A methionine lies among the leucines of a mostly helical, hydrophobic surface edged with acidic side chains. This is the binding site on the target, an endoribonuclease YicC-like C-terminal domain-containing protein from Polynucleobacter necessarius.

The target sequence, possibly a single domain, is: MFATRIDVAEELSRLTTHLDEVERVLKQGGACGKRLDFLMQELNREANTLGSKSAITEVSQASMDLKLLIEQMREQIQNLE

The starting 65-residue minibinder is: MERERERLRERFERERERRLQVAMEEVAAAASGDTYSVLEAFIKALREYVEVALEIELFEAELEQ

Backbone model:
Amino acid sequence: MFATRIDVAEELSRLTTHLDEVERVLKQGGACGKRLDFLMQELNREANTLGSKSAITEVSQASMDLKLLIEQMREQIQNLE
Amino acid sequence: MERERERLRERFERERERRLQVAMEEVAAAASGDTYSVLEAFIKALREYVEVALEIELFEAELEQ
Repeated sequence: MFATRIDVAEELSRLTTHLDEVERVLKQGGACGKRLDFLMQELNREANTLGSKSAITEVSQASMDLKLLIEQMREQIQNLE
Repeated sequence: MERERERLRERFERERERRLQVAMEEVAAAASGDTYSVLEAFIKALREYVEVALEIELFEAELEQ
């Protein structure tokens, strides 16, 4: 049964899209702290869904690591404000 | 075939672990720099984790076909 992996592929694609947006916003600069933080919340939501839907332990571990990295980024983003 | 498949899986797992370790070392190296440099290293690390997850899903799907 591979329906879960199809769903997870969509989450991975959305994560990539959000990371592209994070990079774009960061390169634009300015008062970007709030926007970046909203994007971190979106990334965290997609990472949670990835971990919940994946049947593969290594992917579930990667999702937890993603969430830890996202929280560390939120701490750094506070320095931009 | 099963033994060869397991050796291939283990090799890919080690390669993925190495890639993730390198990415995290770059984050750590950037930690004393300016905020933009740190955030860029984090973005790169996040991309690596997403790519690793995708590669795992594709690898497991191929084995089940």

All structures and effects here come from a structure prediction model, and real binding may differ. The binder lays its second helix along the site, with a few contacts from its first. Edits always name binder residues. Each mutant is built from and compared with the reference, the best design so far, and its edits carry forward only if it becomes the new reference.

Binder Tyr49 rests on target Ala62, Asp65, Leu66 and Leu69, while binder Glu57 touches target Val8 and Val59 and hydrogen-bonds to Ser54. Do Y49T and E57V leave affinity intact?

No, predicted affinity drops. Thr49 reaches only target Ala62 and Leu66, and Val57 merely grazes the surface. The shorter side chains probably cover too little of the site.

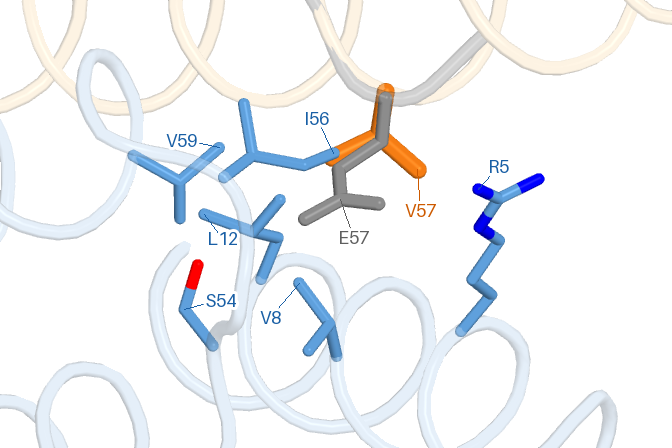
E57V is shown near target Val8, Ser54 and Val59, with the old side chain gray, the new one orange and target residues blue. Each close-up shows one of several predicted models, with close polar atoms joined by dashes; some don't hold up in repeat predictions, and the text doesn't count them.

Binder Ala53 sits against target Leu12, and binder Ala61 skims target Arg5. How do A53S and A61P change affinity?

They probably lower it, although Ser53 adds target Val59 and Pro61 settles against target Arg5. A hydroxyl may be unwelcome among hydrophobic neighbours, and proline may disturb the helix.

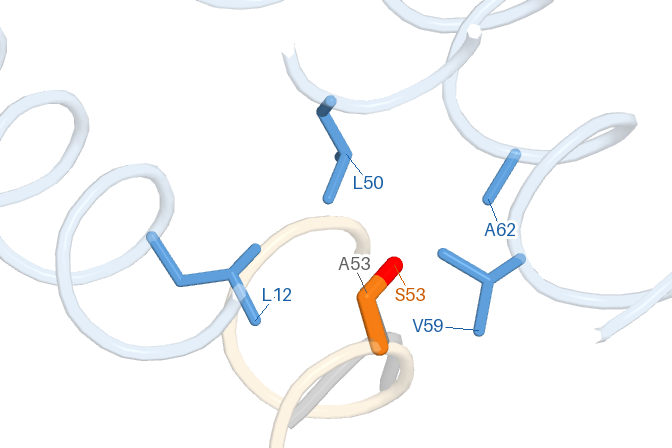
A53S is shown with target Leu12, Leu50, Val59 and Ala62.

Binder Glu13 lies near target Glu58, binder Tyr36 covers target Leu26 and Leu80, and binder Glu60 meets target Ile56. Does binding rise after E13D, Y36K and E60L?

No, it is predicted to fall sharply. Asp13 still faces a like charge, Lys36 loses target Leu80, and Leu60 keeps its predecessor's partner. Binder Arg16 also loses its salt bridge to target Glu58. These changes do not readily explain so large a fall.

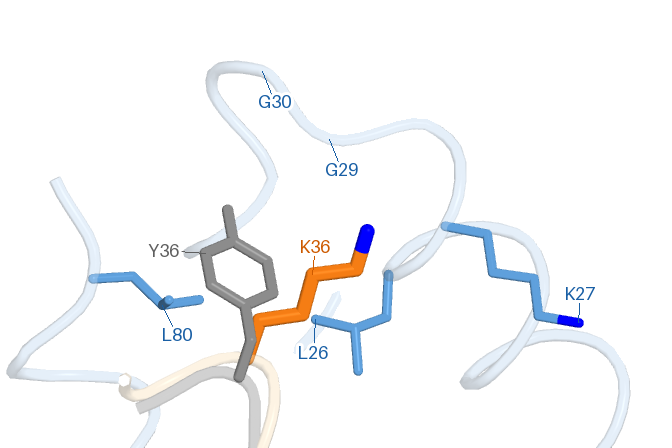
Y36K is shown with target Leu26, Lys27 and Leu80.

Binder Leu46 nestles among target Leu19, Leu66, Leu69, Ile70 and Met73. With binder Glu13 near target Glu58 and binder Ala53 on target Leu12, what are E13D, L46E and A53V likely to do to binding?

They likely diminish it greatly. Glu46 retains only target Leu19 and Leu66, Asp13 preserves the repulsion, and Val53 adds target Leu50 and Val59. Burying a carboxylate in the hydrophobic centre is plausibly the main cost.

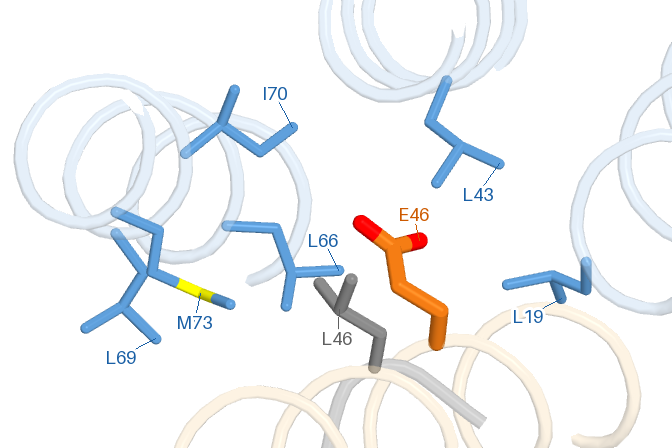
L46E is shown among target Leu19, Leu66, Ile70 and Met73.

Binder Leu39 contacts target Leu26, Met73, Gln76, Ile77 and Leu80. Binder Leu46 fills the centre, and binder Glu57 bonds to target Ser54. Does affinity survive L39Y, L46V and E57Q?

No, modelled affinity drops steeply, and the binder cannot be placed reliably. Tyrosine may be too bulky for one hollow and valine too short for the other, but there are no dependable contacts to check.

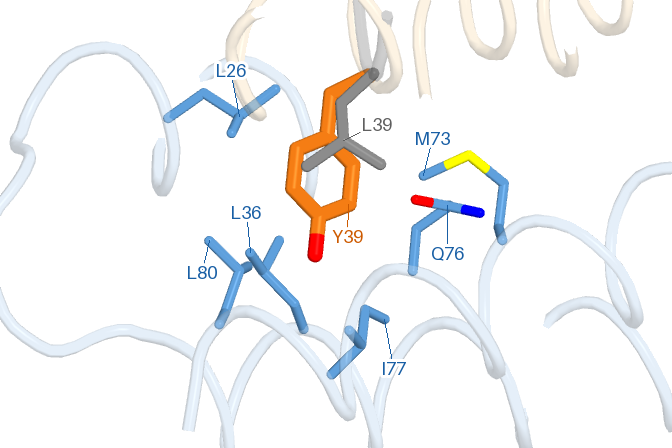
L39Y is shown with target Leu26, Met73, Ile77 and Leu80.

Binder Thr35 touches target Gln76 and Leu80, binder Tyr36 spans target Leu26 and Leu80, and binder Glu57 reaches target Val8, Ser54 and Val59. How do T35Q, Y36V and E57N change affinity?

They probably lower it. Gln35 gains a hydrogen bond to the backbone of target Asn79, but Val36 loses target Leu80 and Asn57 makes only glancing contact. The new bond seemingly cannot offset the thinner packing.

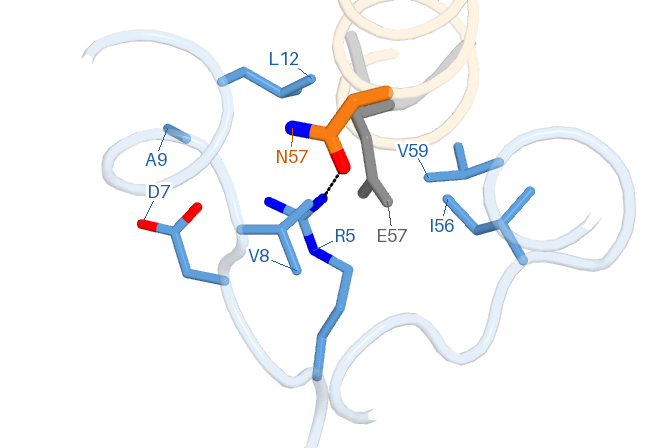
E57N is shown with target Arg5, Val8, Ile56 and Val59.

Binder Ile43 lies on target Val22 and Glu23, and binder Val50 on target Leu12, Leu15 and Leu66. Does binding rise after I43Y and V50L?

No, computed binding falls a long way, leaving no trustworthy arrangement of the complex. Both edits enlarge side chains on the contact face, which may hold the helix away from the target.

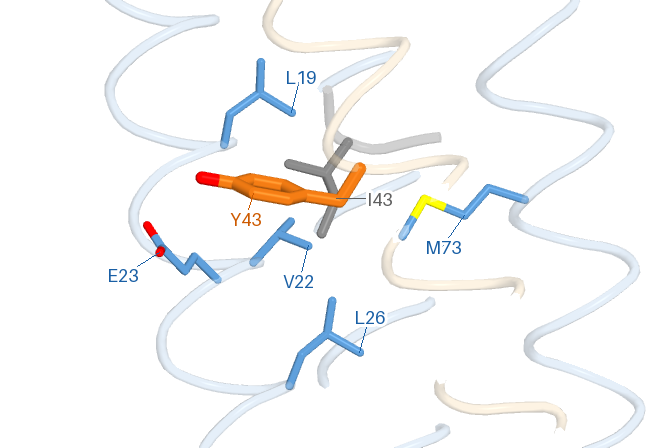
I43Y is shown with target Leu19, Val22, Glu23 and Met73.

Given binder Tyr36 on target Leu26 and Leu80, and binder Ala53 on target Leu12, what are Y36M and A53F likely to do to binding?

They likely diminish it. Met36 keeps only target Leu26, whereas Phe53 adds target Leu50, Val59, Ala62 and Leu66. Binder Leu39, Leu46 and Val50 all lose some packing, suggesting that the ring makes room for itself at the expense of the rest of the helix.

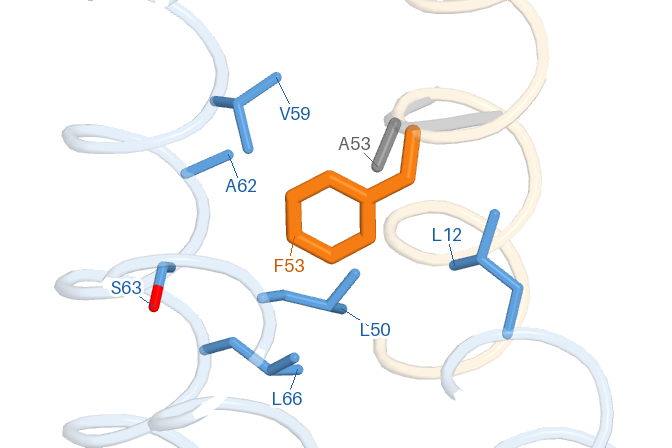
A53F is shown with target Leu12, Leu50, Val59 and Leu66.

Binder Ile43 meets target Val22 and Glu23, binder Ile56 meets the target's own Ile56, Glu58 and Val59, and binder Glu57 bonds to target Ser54. Do I43G, I56R and E57F leave affinity intact?

No, expected affinity drops severely, and the binder's position becomes uncertain. Glycine removes a hydrophobic side chain and tends to loosen helices, while arginine brings charge to a partly nonpolar patch. Either could contribute.

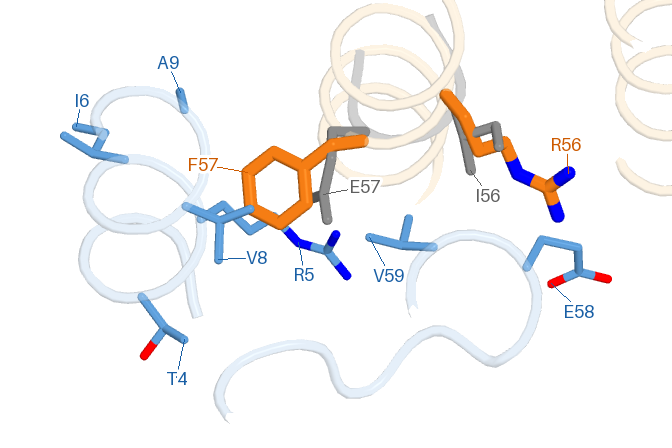
E57F and I56R are shown with target Arg5, Val8, Glu58 and Val59.

Binder Phe42 leans on target Leu69, Gln72 and Met73, and binder Leu54 on target Leu12. How do F42Q and L54R change affinity?

They probably raise it, and this mutant becomes the reference. Gln42 retains target Leu69 and Met73. Arg54 still lies against target Leu12 and adds hydrogen bonds to that residue's backbone and to target Thr16. Arginine's long stem and polar tip may suit this border of the site, though the two edits cannot be separated.

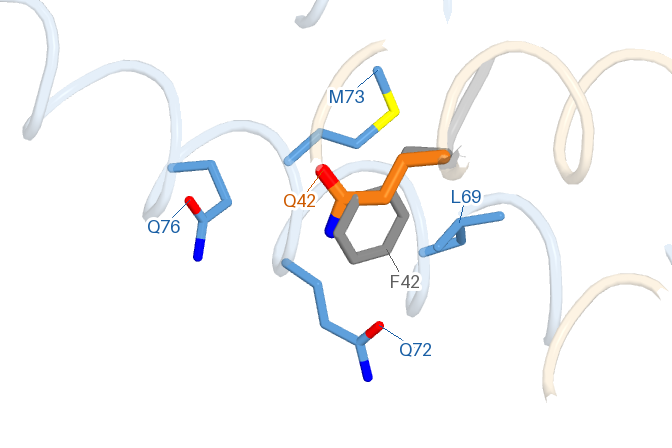
F42Q is shown with target Leu69, Gln72, Met73 and Gln76.

Binder Arg16 pairs with target Glu58, and binder Leu39 sits among target Leu26, Met73, Gln76, Ile77 and Leu80. Does binding rise after R16A and L39E?

No, it is predicted to fall heavily, with no reliable placement of the binder. The likelier cause is glutamate, which would have to shed water to enter a largely hydrophobic hollow.

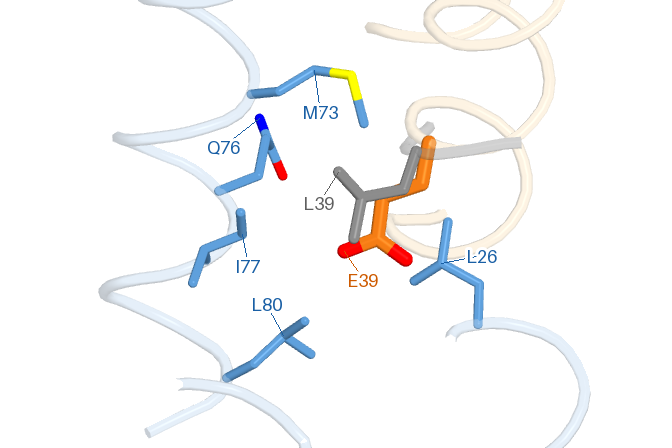
L39E is shown with target Leu26, Met73, Ile77 and Leu80.

With binder Arg16 bridging to target Glu58 and binder Ala45 just brushing target Leu69, what are R16H and A45I likely to do to binding?

They likely diminish it greatly. His16 has no lasting partner on the target. Ile45 now presses on target Leu69, but binder Met24 loses its contact there. The larger side chain may crowd the binder's first helix out of position.

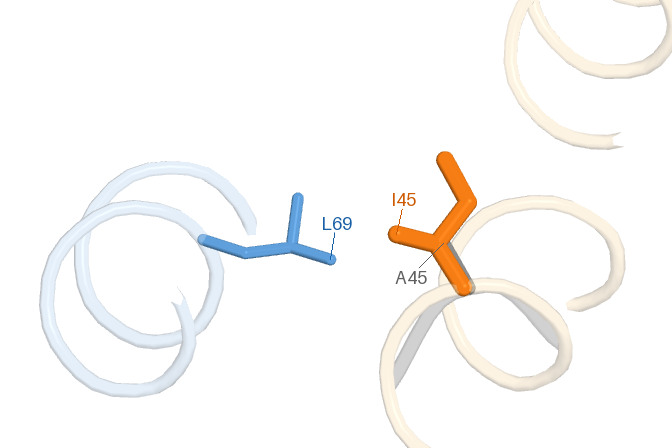
A45I is shown beside target Leu69.

Binder Leu39 fills the hollow between target Leu26 and Met73. In this reference, binder Glu57 forms a salt bridge with target Arg5 besides contacting Val8, Ser54 and Val59. Do L39A and E57R preserve affinity?

No, computed affinity drops sharply. Ala39 reaches only target Leu26, and binder Leu46 loses target Leu66 and Met73. Arg57 pairs with target Asp7 and touches Ala9, which apparently cannot compensate for the emptied hollow.

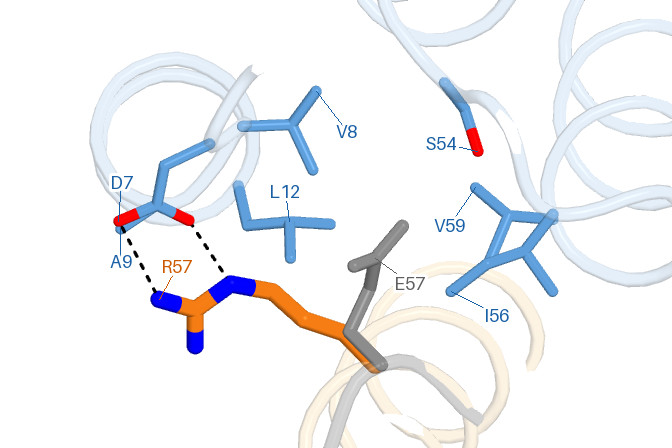
E57R is shown with target Asp7, Val8, Ala9 and Ser54.

Binder Met24 touches target Leu69, binder Ala53 lightly meets target Leu12, Leu50 and Val59, and binder Arg54 bonds to target Leu12 and Thr16. How do M24R, A53G and R54L change affinity?

They probably lower it. Arg24 makes no stable contact, Gly53 hardly reaches the target, and Leu54 touches target Leu12 without the hydrogen bonds. Lost interactions and a more flexible helix could both matter.

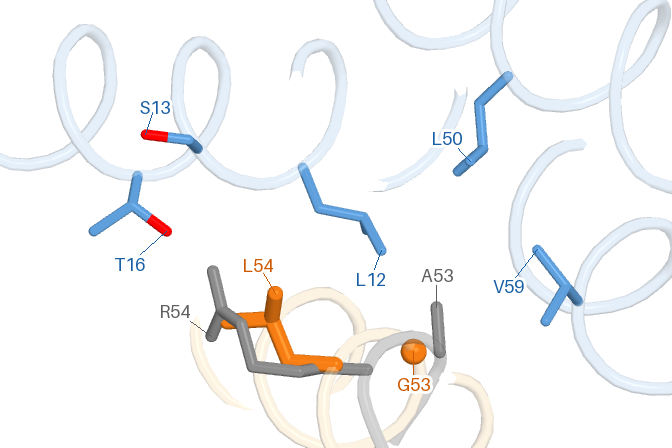
R54L and A53G are shown with target Leu12, Thr16 and Val59.

Binder Arg47 lies on target Leu19 and forms salt bridges with Asp20 and Glu23, while binder Arg54 bonds to target Leu12 and Thr16. Does binding rise after R47F and R54K?

No, predicted binding stays about flat, so the reference stands. Phe47 rests on target Leu19 and Asp20. Lys54 keeps the packing and the bond to target Thr16 but loses the backbone bond. Ring packing may make up for salt bridges, which are often worth little when exposed to water.

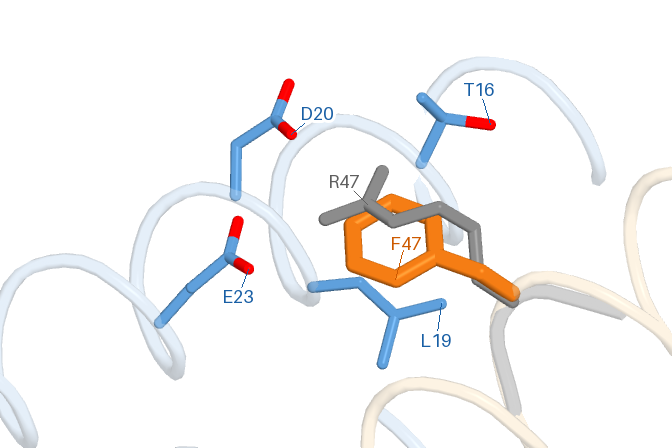
R47F is shown with target Thr16, Leu19, Asp20 and Glu23.

Binder Glu57 engages target Arg5, Val8, Ser54 and Val59, binder Ala61 skims target Arg5, and binder Glu64 has no regular partner. What are E57P, A61M and E64R likely to do to binding?

They likely do little, and the reference is kept. Pro57 touches only target Val59, and neither Met61 nor Arg64 holds a contact. Binder Ile56 and Glu60 lose target Ile56, and binder Arg16 loses its salt bridge. The contacts do not explain this tolerance, which suggests that Glu57 is not essential.

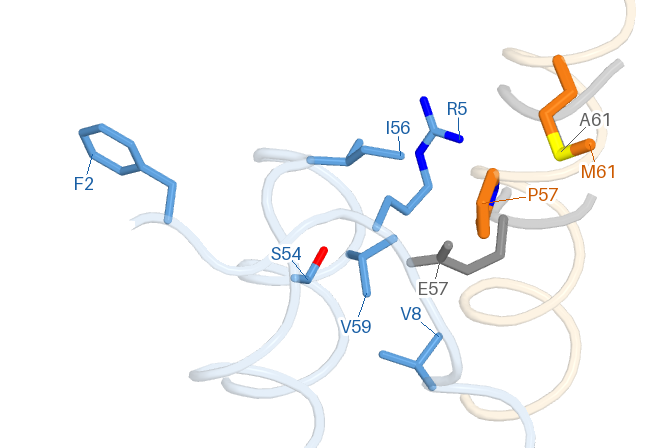
E57P and A61M are shown with target Arg5, Val8, Ile56 and Val59.

Binder Tyr36 covers target Leu26 and Leu80, binder Tyr49 covers target Ala62, Asp65 and Leu66, and binder Glu57 bonds to target Arg5 and Ser54. Do Y36N, Y49F and E57Y leave affinity intact?

No, modelled affinity drops. Asn36 scarcely reaches the two leucines, and Phe49 trades target Ala62 for Leu69. Tyr57 hydrogen-bonds to target Asp7 and lies on Val8, Ala9 and Leu12. Poorer coverage at binder position 36 may outweigh those additions.

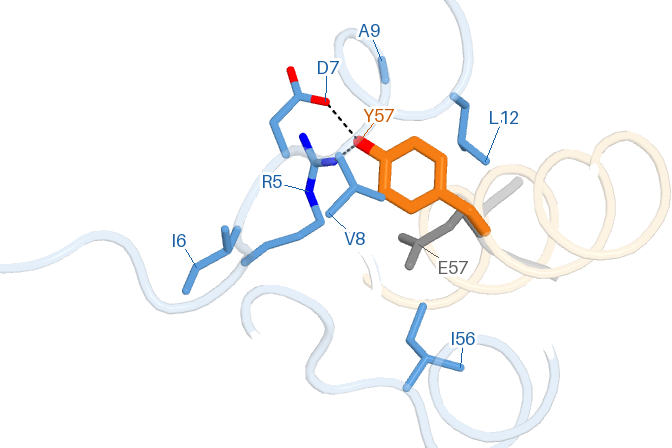
E57Y is shown with target Asp7, Val8, Ala9 and Leu12.

Binder Glu13 faces the like charge of target Glu58, binder Leu46 sits among target Leu19, Leu66, Leu69, Ile70 and Met73, and binder Arg54 bonds to target Leu12 and Thr16. How do E13R, L46M and R54F change affinity?

They probably raise it, making this mutant the reference. Arg13 takes over the salt bridge to target Glu58 from binder Arg16, Met46 keeps all of leucine's partners, and Phe54 lies on target Ile6 and Leu12. Binder Tyr49 also gains a hydrogen bond to target Asp65. Turning repulsion into attraction and widening the hydrophobic contact are both plausible reasons, but neither is tested alone.

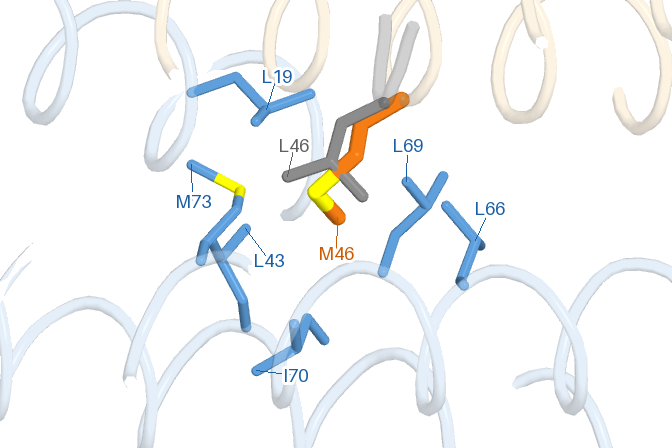
L46M is shown among target Leu19, Leu66, Leu69, Ile70 and Met73.

Binder Ile43 now touches target Val22 and Met73, and binder Tyr49 spans target Ala62, Asp65, Leu66 and Leu69. Does binding rise after I43V and Y49T?

No, it is expected to fall. Val43 swaps target Val22 for Glu23, and Thr49 keeps only target Ala62 and Leu66, losing the hydrogen bond. Both mutants carrying Y49T fare worse, hinting that the ring's reach matters.

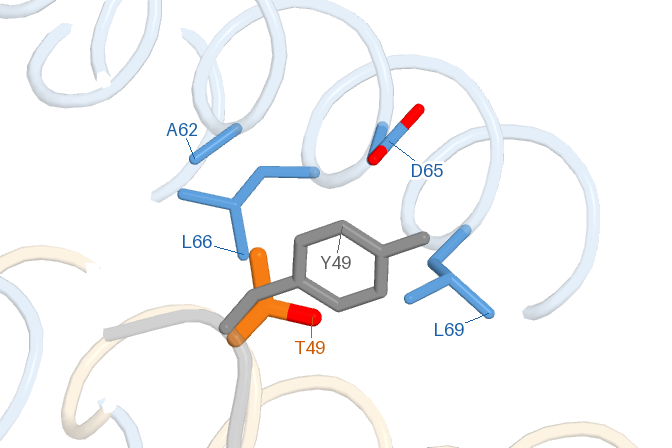
Y49T is shown with target Ala62, Asp65, Leu66 and Leu69.

The best design overall differs from the start by E13R, F42Q, L46M and L54F, and its interface is predicted with confidence. Its sequence is: MERERERLRERFRRERERRLQVAMEEVAAAASGDTYSVLEAQIKAMREYVEVAFEIELFEAELEQ

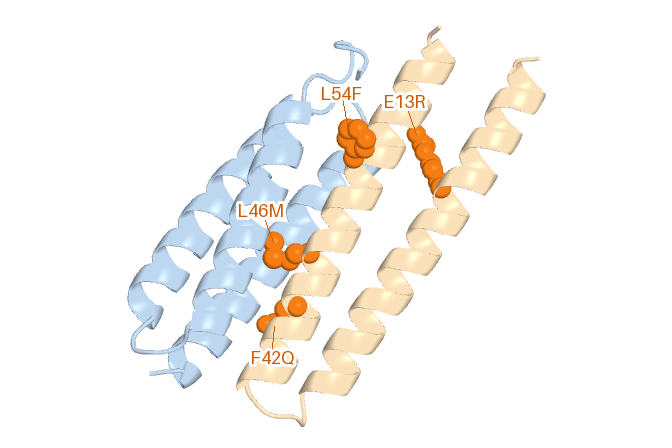
The final complex is shown with the target pale blue, the binder pale orange and the side chains that differ from the start as orange spheres.

The predictions favor a helix with a closely fitted hydrophobic face, though every mutant combines edits, so each preference is an inference. At its heart are binder Leu39 between target Leu26 and Met73, and methionine or leucine at binder position 46 in the central leucine cluster. Binder Ile43, Val50 and Ile56 extend that face, Tyr36 and Tyr49 lend it broad rings, and alanine suits positions 45 and 53.

Around the rim, the predictions favor a positive side chain at binder position 13 opposite target Glu58, and binder Met24 against target Leu69. Binder position 42 accepts glutamine, and position 54 does well with either a long hydrogen-bond donor reaching target Thr16 or a ring covering target Ile6 and Leu12. Binder positions 47 and 57 show some latitude, although most mutants edited at 57 fare worse.

The changes to avoid in the binder, by these predictions, are acidic residues at 39 or 46, shorter side chains at 36, 39, 43, 46 or 49, and extra bulk at 39, 43, 45, 50 or 53. A new contact appears to be worth little if it costs the packing already in place.